# Mutations in a minibinder for an HTH luxR-type domain-containing protein

The target was an HTH luxR-type domain-containing protein from Rhodospirillales.

Target sequence: MYEHLSQSIAREVLRLALQIAPTLGQASPGGQAISGDAEATARSKDTSLRFYRQRLLALDRGLTGREIDVCTRALAGMTAEGIALELEIKKSSVVTYRKRAYERLGISSQHELFRLLA

Starting binder sequence: SPIFQRQVEEIIGALEVNYEFARTNPTFKHYAAPFKGFIRRLENAKSEDEKARILIELKPVLERFRADLRAAQ

Every structure and binding outcome described here was computed, and none was measured.

## L62M

The first design replaced L62, in binder helix 3, with methionine. The starting binder had no reliable pose from which to assign contacts. The predicted effect was positive, and this became the working design. M62 lay against target L16, A17 and I20, suggesting that a long, flexible side chain fitted this hydrophobic patch better than branched leucine.

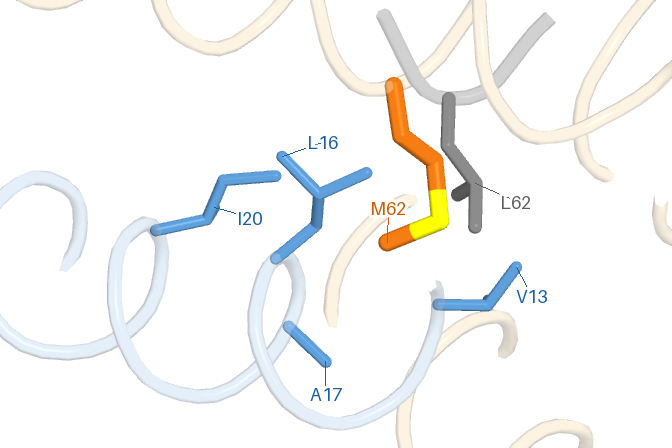
L62M beside target V13, L16, A17 and I20, with the old side chain gray, the new one orange and target residues blue. Here and below, any dashes link polar atoms that lie close in one sampled model; the description keeps to bonds found in a majority of the models.

## M62G

Glycine replaced M62, which covered target L16, A17 and I20. The design underperformed badly in silico and was dropped. It had no dependable pose, probably because glycine removed a hydrophobic anchor and also tends to destabilize helices.

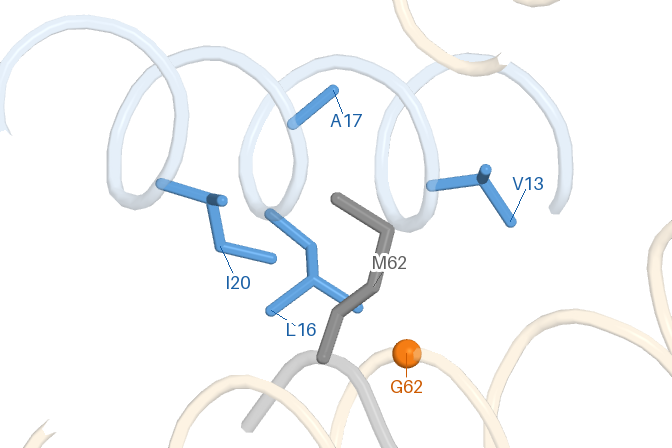
M62G with target V13, L16, A17 and I20.

## E10P and G13L

In binder helix 1, E10 had formed a salt bridge with target R55, while G13 only grazed target T47 and F51. Mutating them to proline and leucine was predicted to be helpful, and both mutations entered the working design. P10 rested on target L14, F51 and R55, and L13 on target T47, R50, F51 and Q54. Added nonpolar packing plausibly outweighed the lost salt bridge, although neither mutation was tested alone.

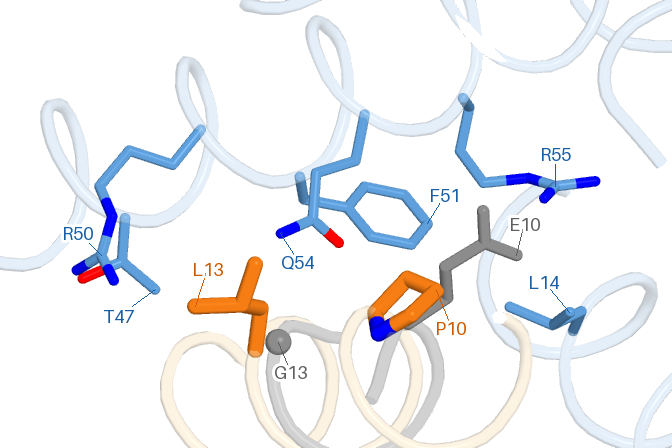
E10P and G13L with target L14, T47, R50, F51, Q54 and R55.

## N18A

Alanine replaced N18 of binder helix 1, which lightly touched target I20 and L24. This design outperformed the working design in silico and succeeded it. A18 itself only brushed target I20, but the pose shifted, bringing binder A14 onto target V13 and L14, and binder L15 onto target V13. A small, helix-favoring residue may have let the helix settle against this nonpolar surface.

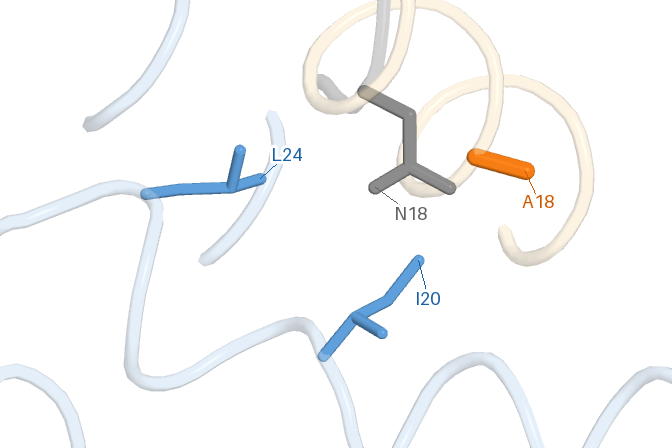
N18A with target I20 and L24.

## I56T

I56, which packed against target L5 from binder helix 3, was changed to threonine. The mutation was predicted to be harmless but offered no gain, so I56 stayed. T56 made only glancing contact with target L5 and I9, suggesting that tight packing here mattered little.

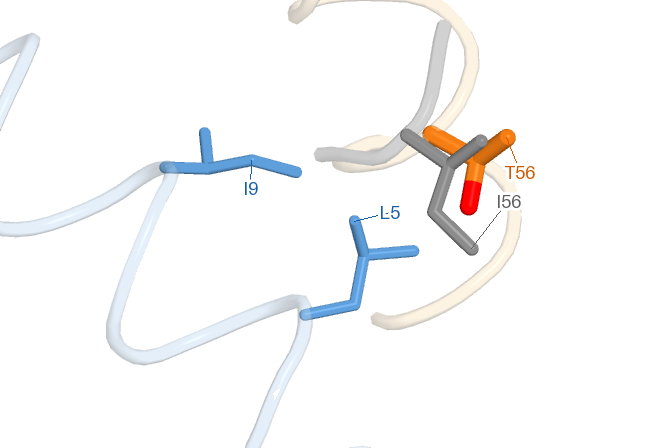
I56T with target L5 and I9.

## A14I and F21S

This design mutated two residues of binder helix 1: A14, seated on target V13, L14 and F51, and F21, seated on target I20. The predicted effect was strongly negative, and neither mutation was kept. In a shifted pose, I14 met target A17, A21, L24 and F51, S21 scarcely reached the target, and binder E16 lost its salt bridge to target R50. Branching at position 14, loss of the aromatic ring at 21, or both could have displaced the helix.

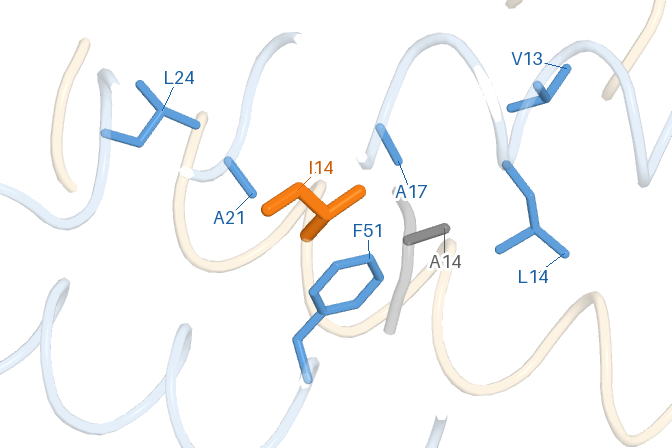
A14I with target V13, L14, A17, A21, L24 and F51.

## R6M

Methionine replaced R6, a binder loop residue without a steady target contact. The design outperformed the working design in silico and took its place. M6 only skimmed target S6, while farther away binder F65 gained packing on target L16. The slight local contact did not readily explain the improvement.

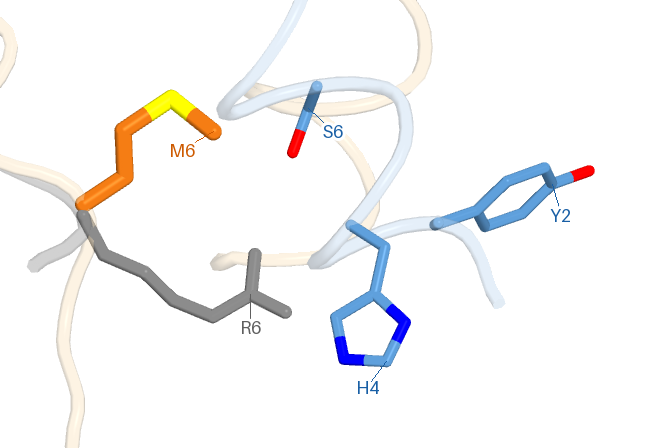
R6M with target Y2, H4 and S6.

## M6L

M6, in light contact with target S6, was next changed to leucine. The predicted effect was neutral, and M6 remained. L6 touched the same serine just as lightly, so the exact shape of this nonpolar side chain seemed unimportant.

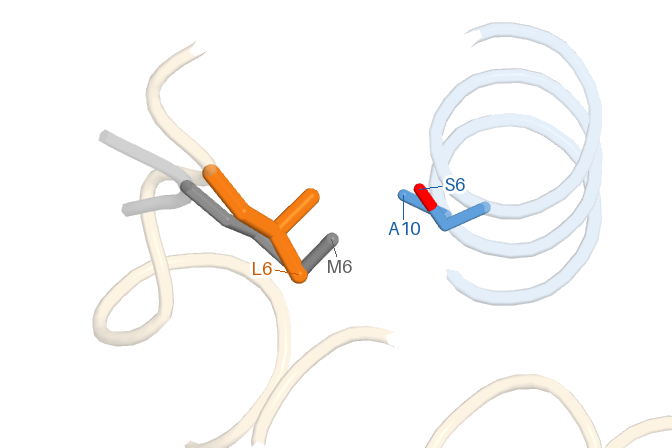
M6L with target S6 and A10.

## L13W and E20Q

Binder L13, which lay on target R50, F51 and Q54, became tryptophan, and binder E20 became glutamine. E20 had packed against target L24, R43 and T47, with a salt bridge to R43 and a hydrogen bond to target S44. The pair was predicted to be very harmful and was discarded. No reliable pose emerged. Tryptophan may have been too bulky, and glutamine could not supply the salt bridge, but their effects were not separated.

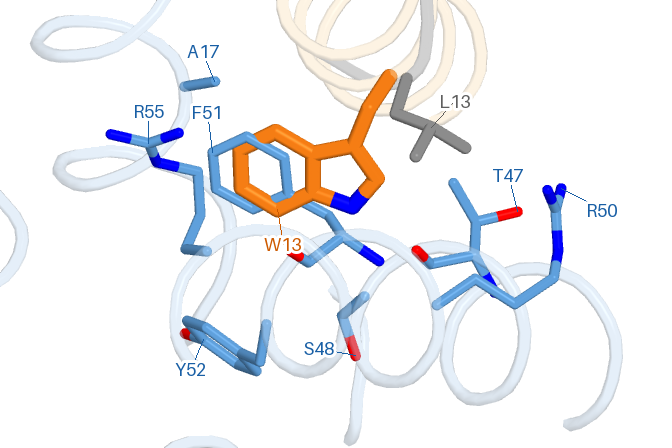
L13W, overlaid on the earlier pose, with target A17, T47, S48, R50, F51, Y52 and R55.

## E16Y

Tyrosine replaced E16 of binder helix 1, the salt-bridge partner of target R50. This design underperformed in silico, so E16 was retained. Y16 made only a faint contact with target T47, and binder L13 lost its packing on target R50. The glutamate had probably both paired with the arginine and held it against the leucine.

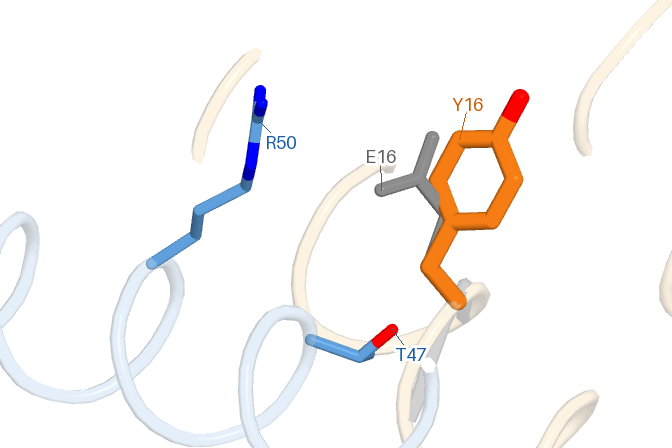
E16Y with target T47 and R50.

## P10G and A14M

Glycine replaced binder P10, then resting on target Q54, and methionine replaced binder A14, which touched target V13, L14 and F51. Together they had a large negative predicted effect and were rejected. G10 hardly reached target Q54. M14 kept alanine's partners and added target A17, but binder L15 and K59 came away from target V13 and I9, respectively. Glycine may have loosened helix 1, or methionine may have disturbed its seating.

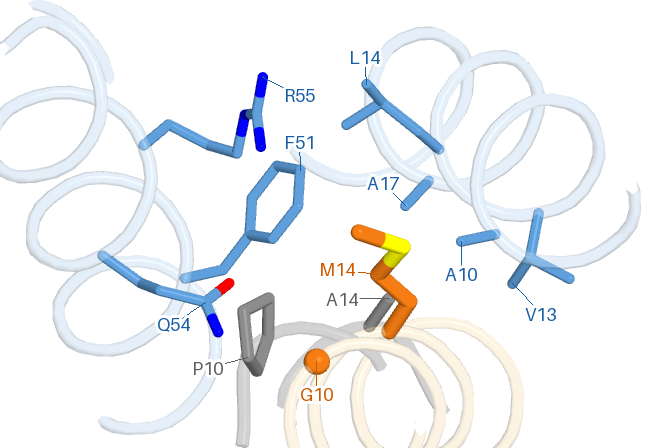
P10G and A14M with target A10, V13, L14, A17, F51, Q54 and R55.

## Q73T

The binder's last residue, Q73, grazed target Q19 and was mutated to threonine. The design performed about as well as the working design in silico and was not adopted. T73 had no persistent contact, consistent with a terminus that contributed little.

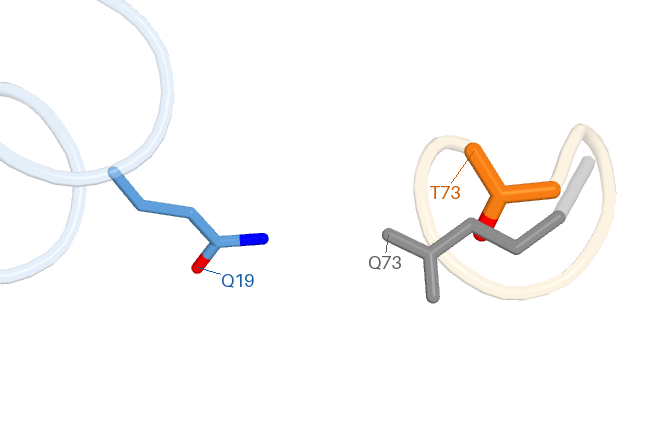
Q73T with target Q19.

## P26A and K59N

Alanine replaced P26, a binder loop residue with no steady contact, and asparagine replaced binder K59, which packed on target I9 and paired with target E12. The combination was predicted to be harmless, without benefit, and was set aside. A26 made no steady contact either, and N59 kept the packing but not the salt bridge. Binder E63 also no longer lay near target E12, so relief of repulsion may have offset that loss.

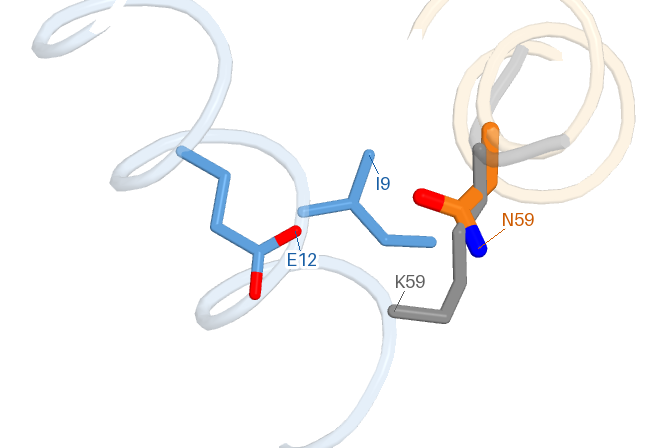
K59N with target I9 and E12.

## P10E and R23K

Binder P10, on target Q54, reverted to glutamate, and binder R23, near the like-charged target R43, became lysine. The predicted effect was negligible, and the working design stood. E10 packed on target L14 and Q54 and regained its salt bridge to target R55, but binder E20 lost its own to target R43, perhaps cancelling the gain. K23 preserved the charge opposition, and proline appeared dispensable at position 10.

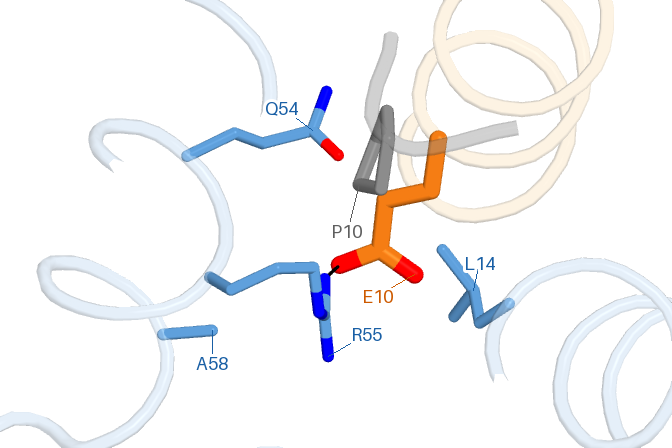
P10E with target L14, Q54, R55 and A58.

## E16K and E43K

Two binder glutamates became lysines: E16, paired with target R50, and E43 in helix 2, which had no steady target contact. The design underperformed severely in silico and was abandoned. It lacked a credible pose. Placing a positive charge opposite target R50 was the likelier cause, given the E16Y result, though E43K could have contributed.

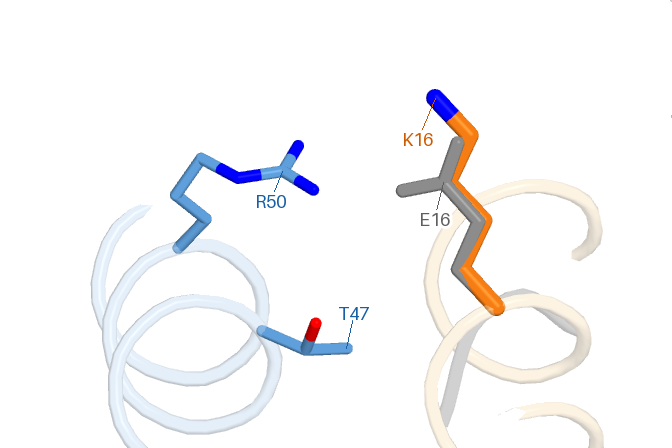
E16K, overlaid on the earlier pose, with target T47 and R50.

## I56L

Leucine replaced binder I56, which now touched target Y2 and L5. Little changed in silico, and isoleucine was kept. L56 packed only on target L5, which, like the threonine variant, pointed to a tolerant position.

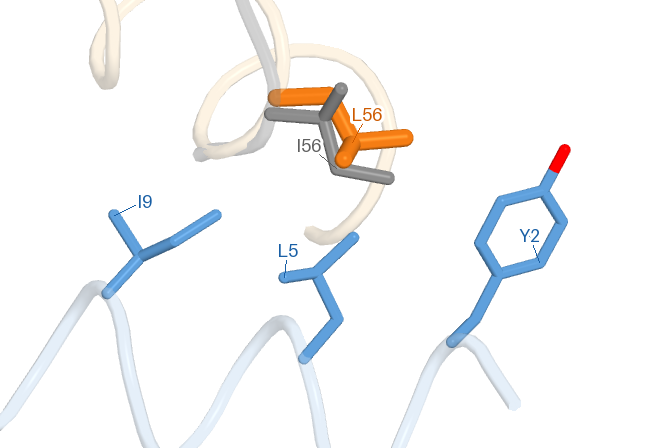
I56L with target Y2, L5 and I9.

## A14Y

Binder A14, against target V13, L14 and F51, was mutated to tyrosine. This was predicted to be neither helpful nor harmful and was not carried forward. Y14 retained those contacts and hydrogen-bonded to target R55, while binder E20 lost its salt bridge to target R43. Since a large residue fitted, size at position 14 alone seemed unlikely to explain the designs containing A14I or A14M.

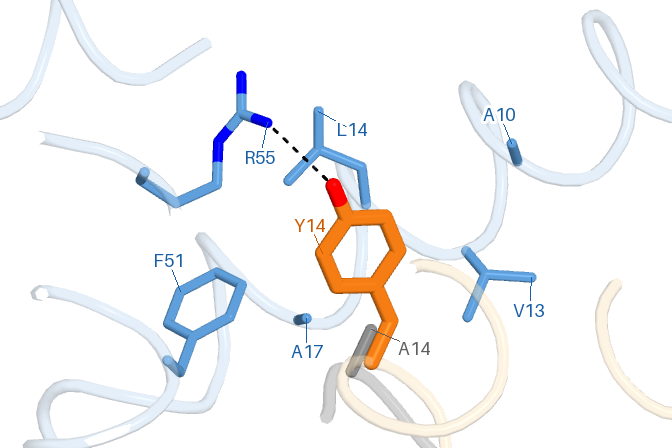
A14Y with target A10, V13, L14, A17, F51 and R55.

## F21W

Tryptophan replaced binder F21, which rested on target I20. The predicted effect was about neutral, leaving F21 in place. W21 added packing on target L24 and a hydrogen bond to target T23. These gains may have been balanced by the loss of binder V17's contact with target L24 and binder E20's hydrogen bond to target S44.

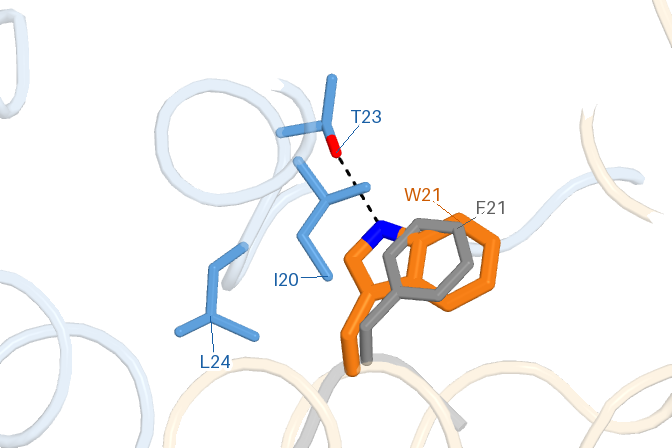
F21W with target I20, T23 and L24.

## Final design and target preferences

The best design carried R6M, E10P, G13L, N18A and L62M. It far outperformed the starting binder in silico and had a confidently predicted interface.

Final binder sequence: SPIFQMQVEPIILALEVAYEFARTNPTFKHYAAPFKGFIRRLENAKSEDEKARILIELKPVMERFRADLRAAQ

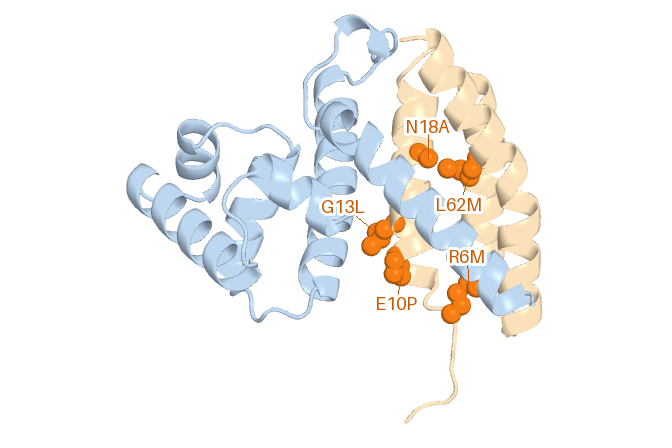
The final complex, with the target pale blue, the binder pale orange and side chains that differ from the start as orange spheres.

The predictions favored nonpolar coverage of the target's helical surface by binder helices 1 and 3. In helix 3, methionine at 62 covered target V13 and L16, alongside binder F65 and L69 on target L16 and I20. In helix 1, binder L13, A14 and V17 gathered around target F51, with alanine preferred to asparagine at 18 and either aromatic residue tried at 21 acceptable. Glutamate at 16 was favored opposite target R50, and binder E20 paired with target R43, although some designs lost that bridge without a net cost. Binder position 6 did better with a nonpolar residue than with arginine, while 56 and 73 tolerated the mutations tried.

The predictions argued against glycine at 62 and against giving up the negative charge at 16. They also disfavored A14I with F21S, L13W with E20Q, and P10G with A14M, without showing which mutation in each pair was responsible.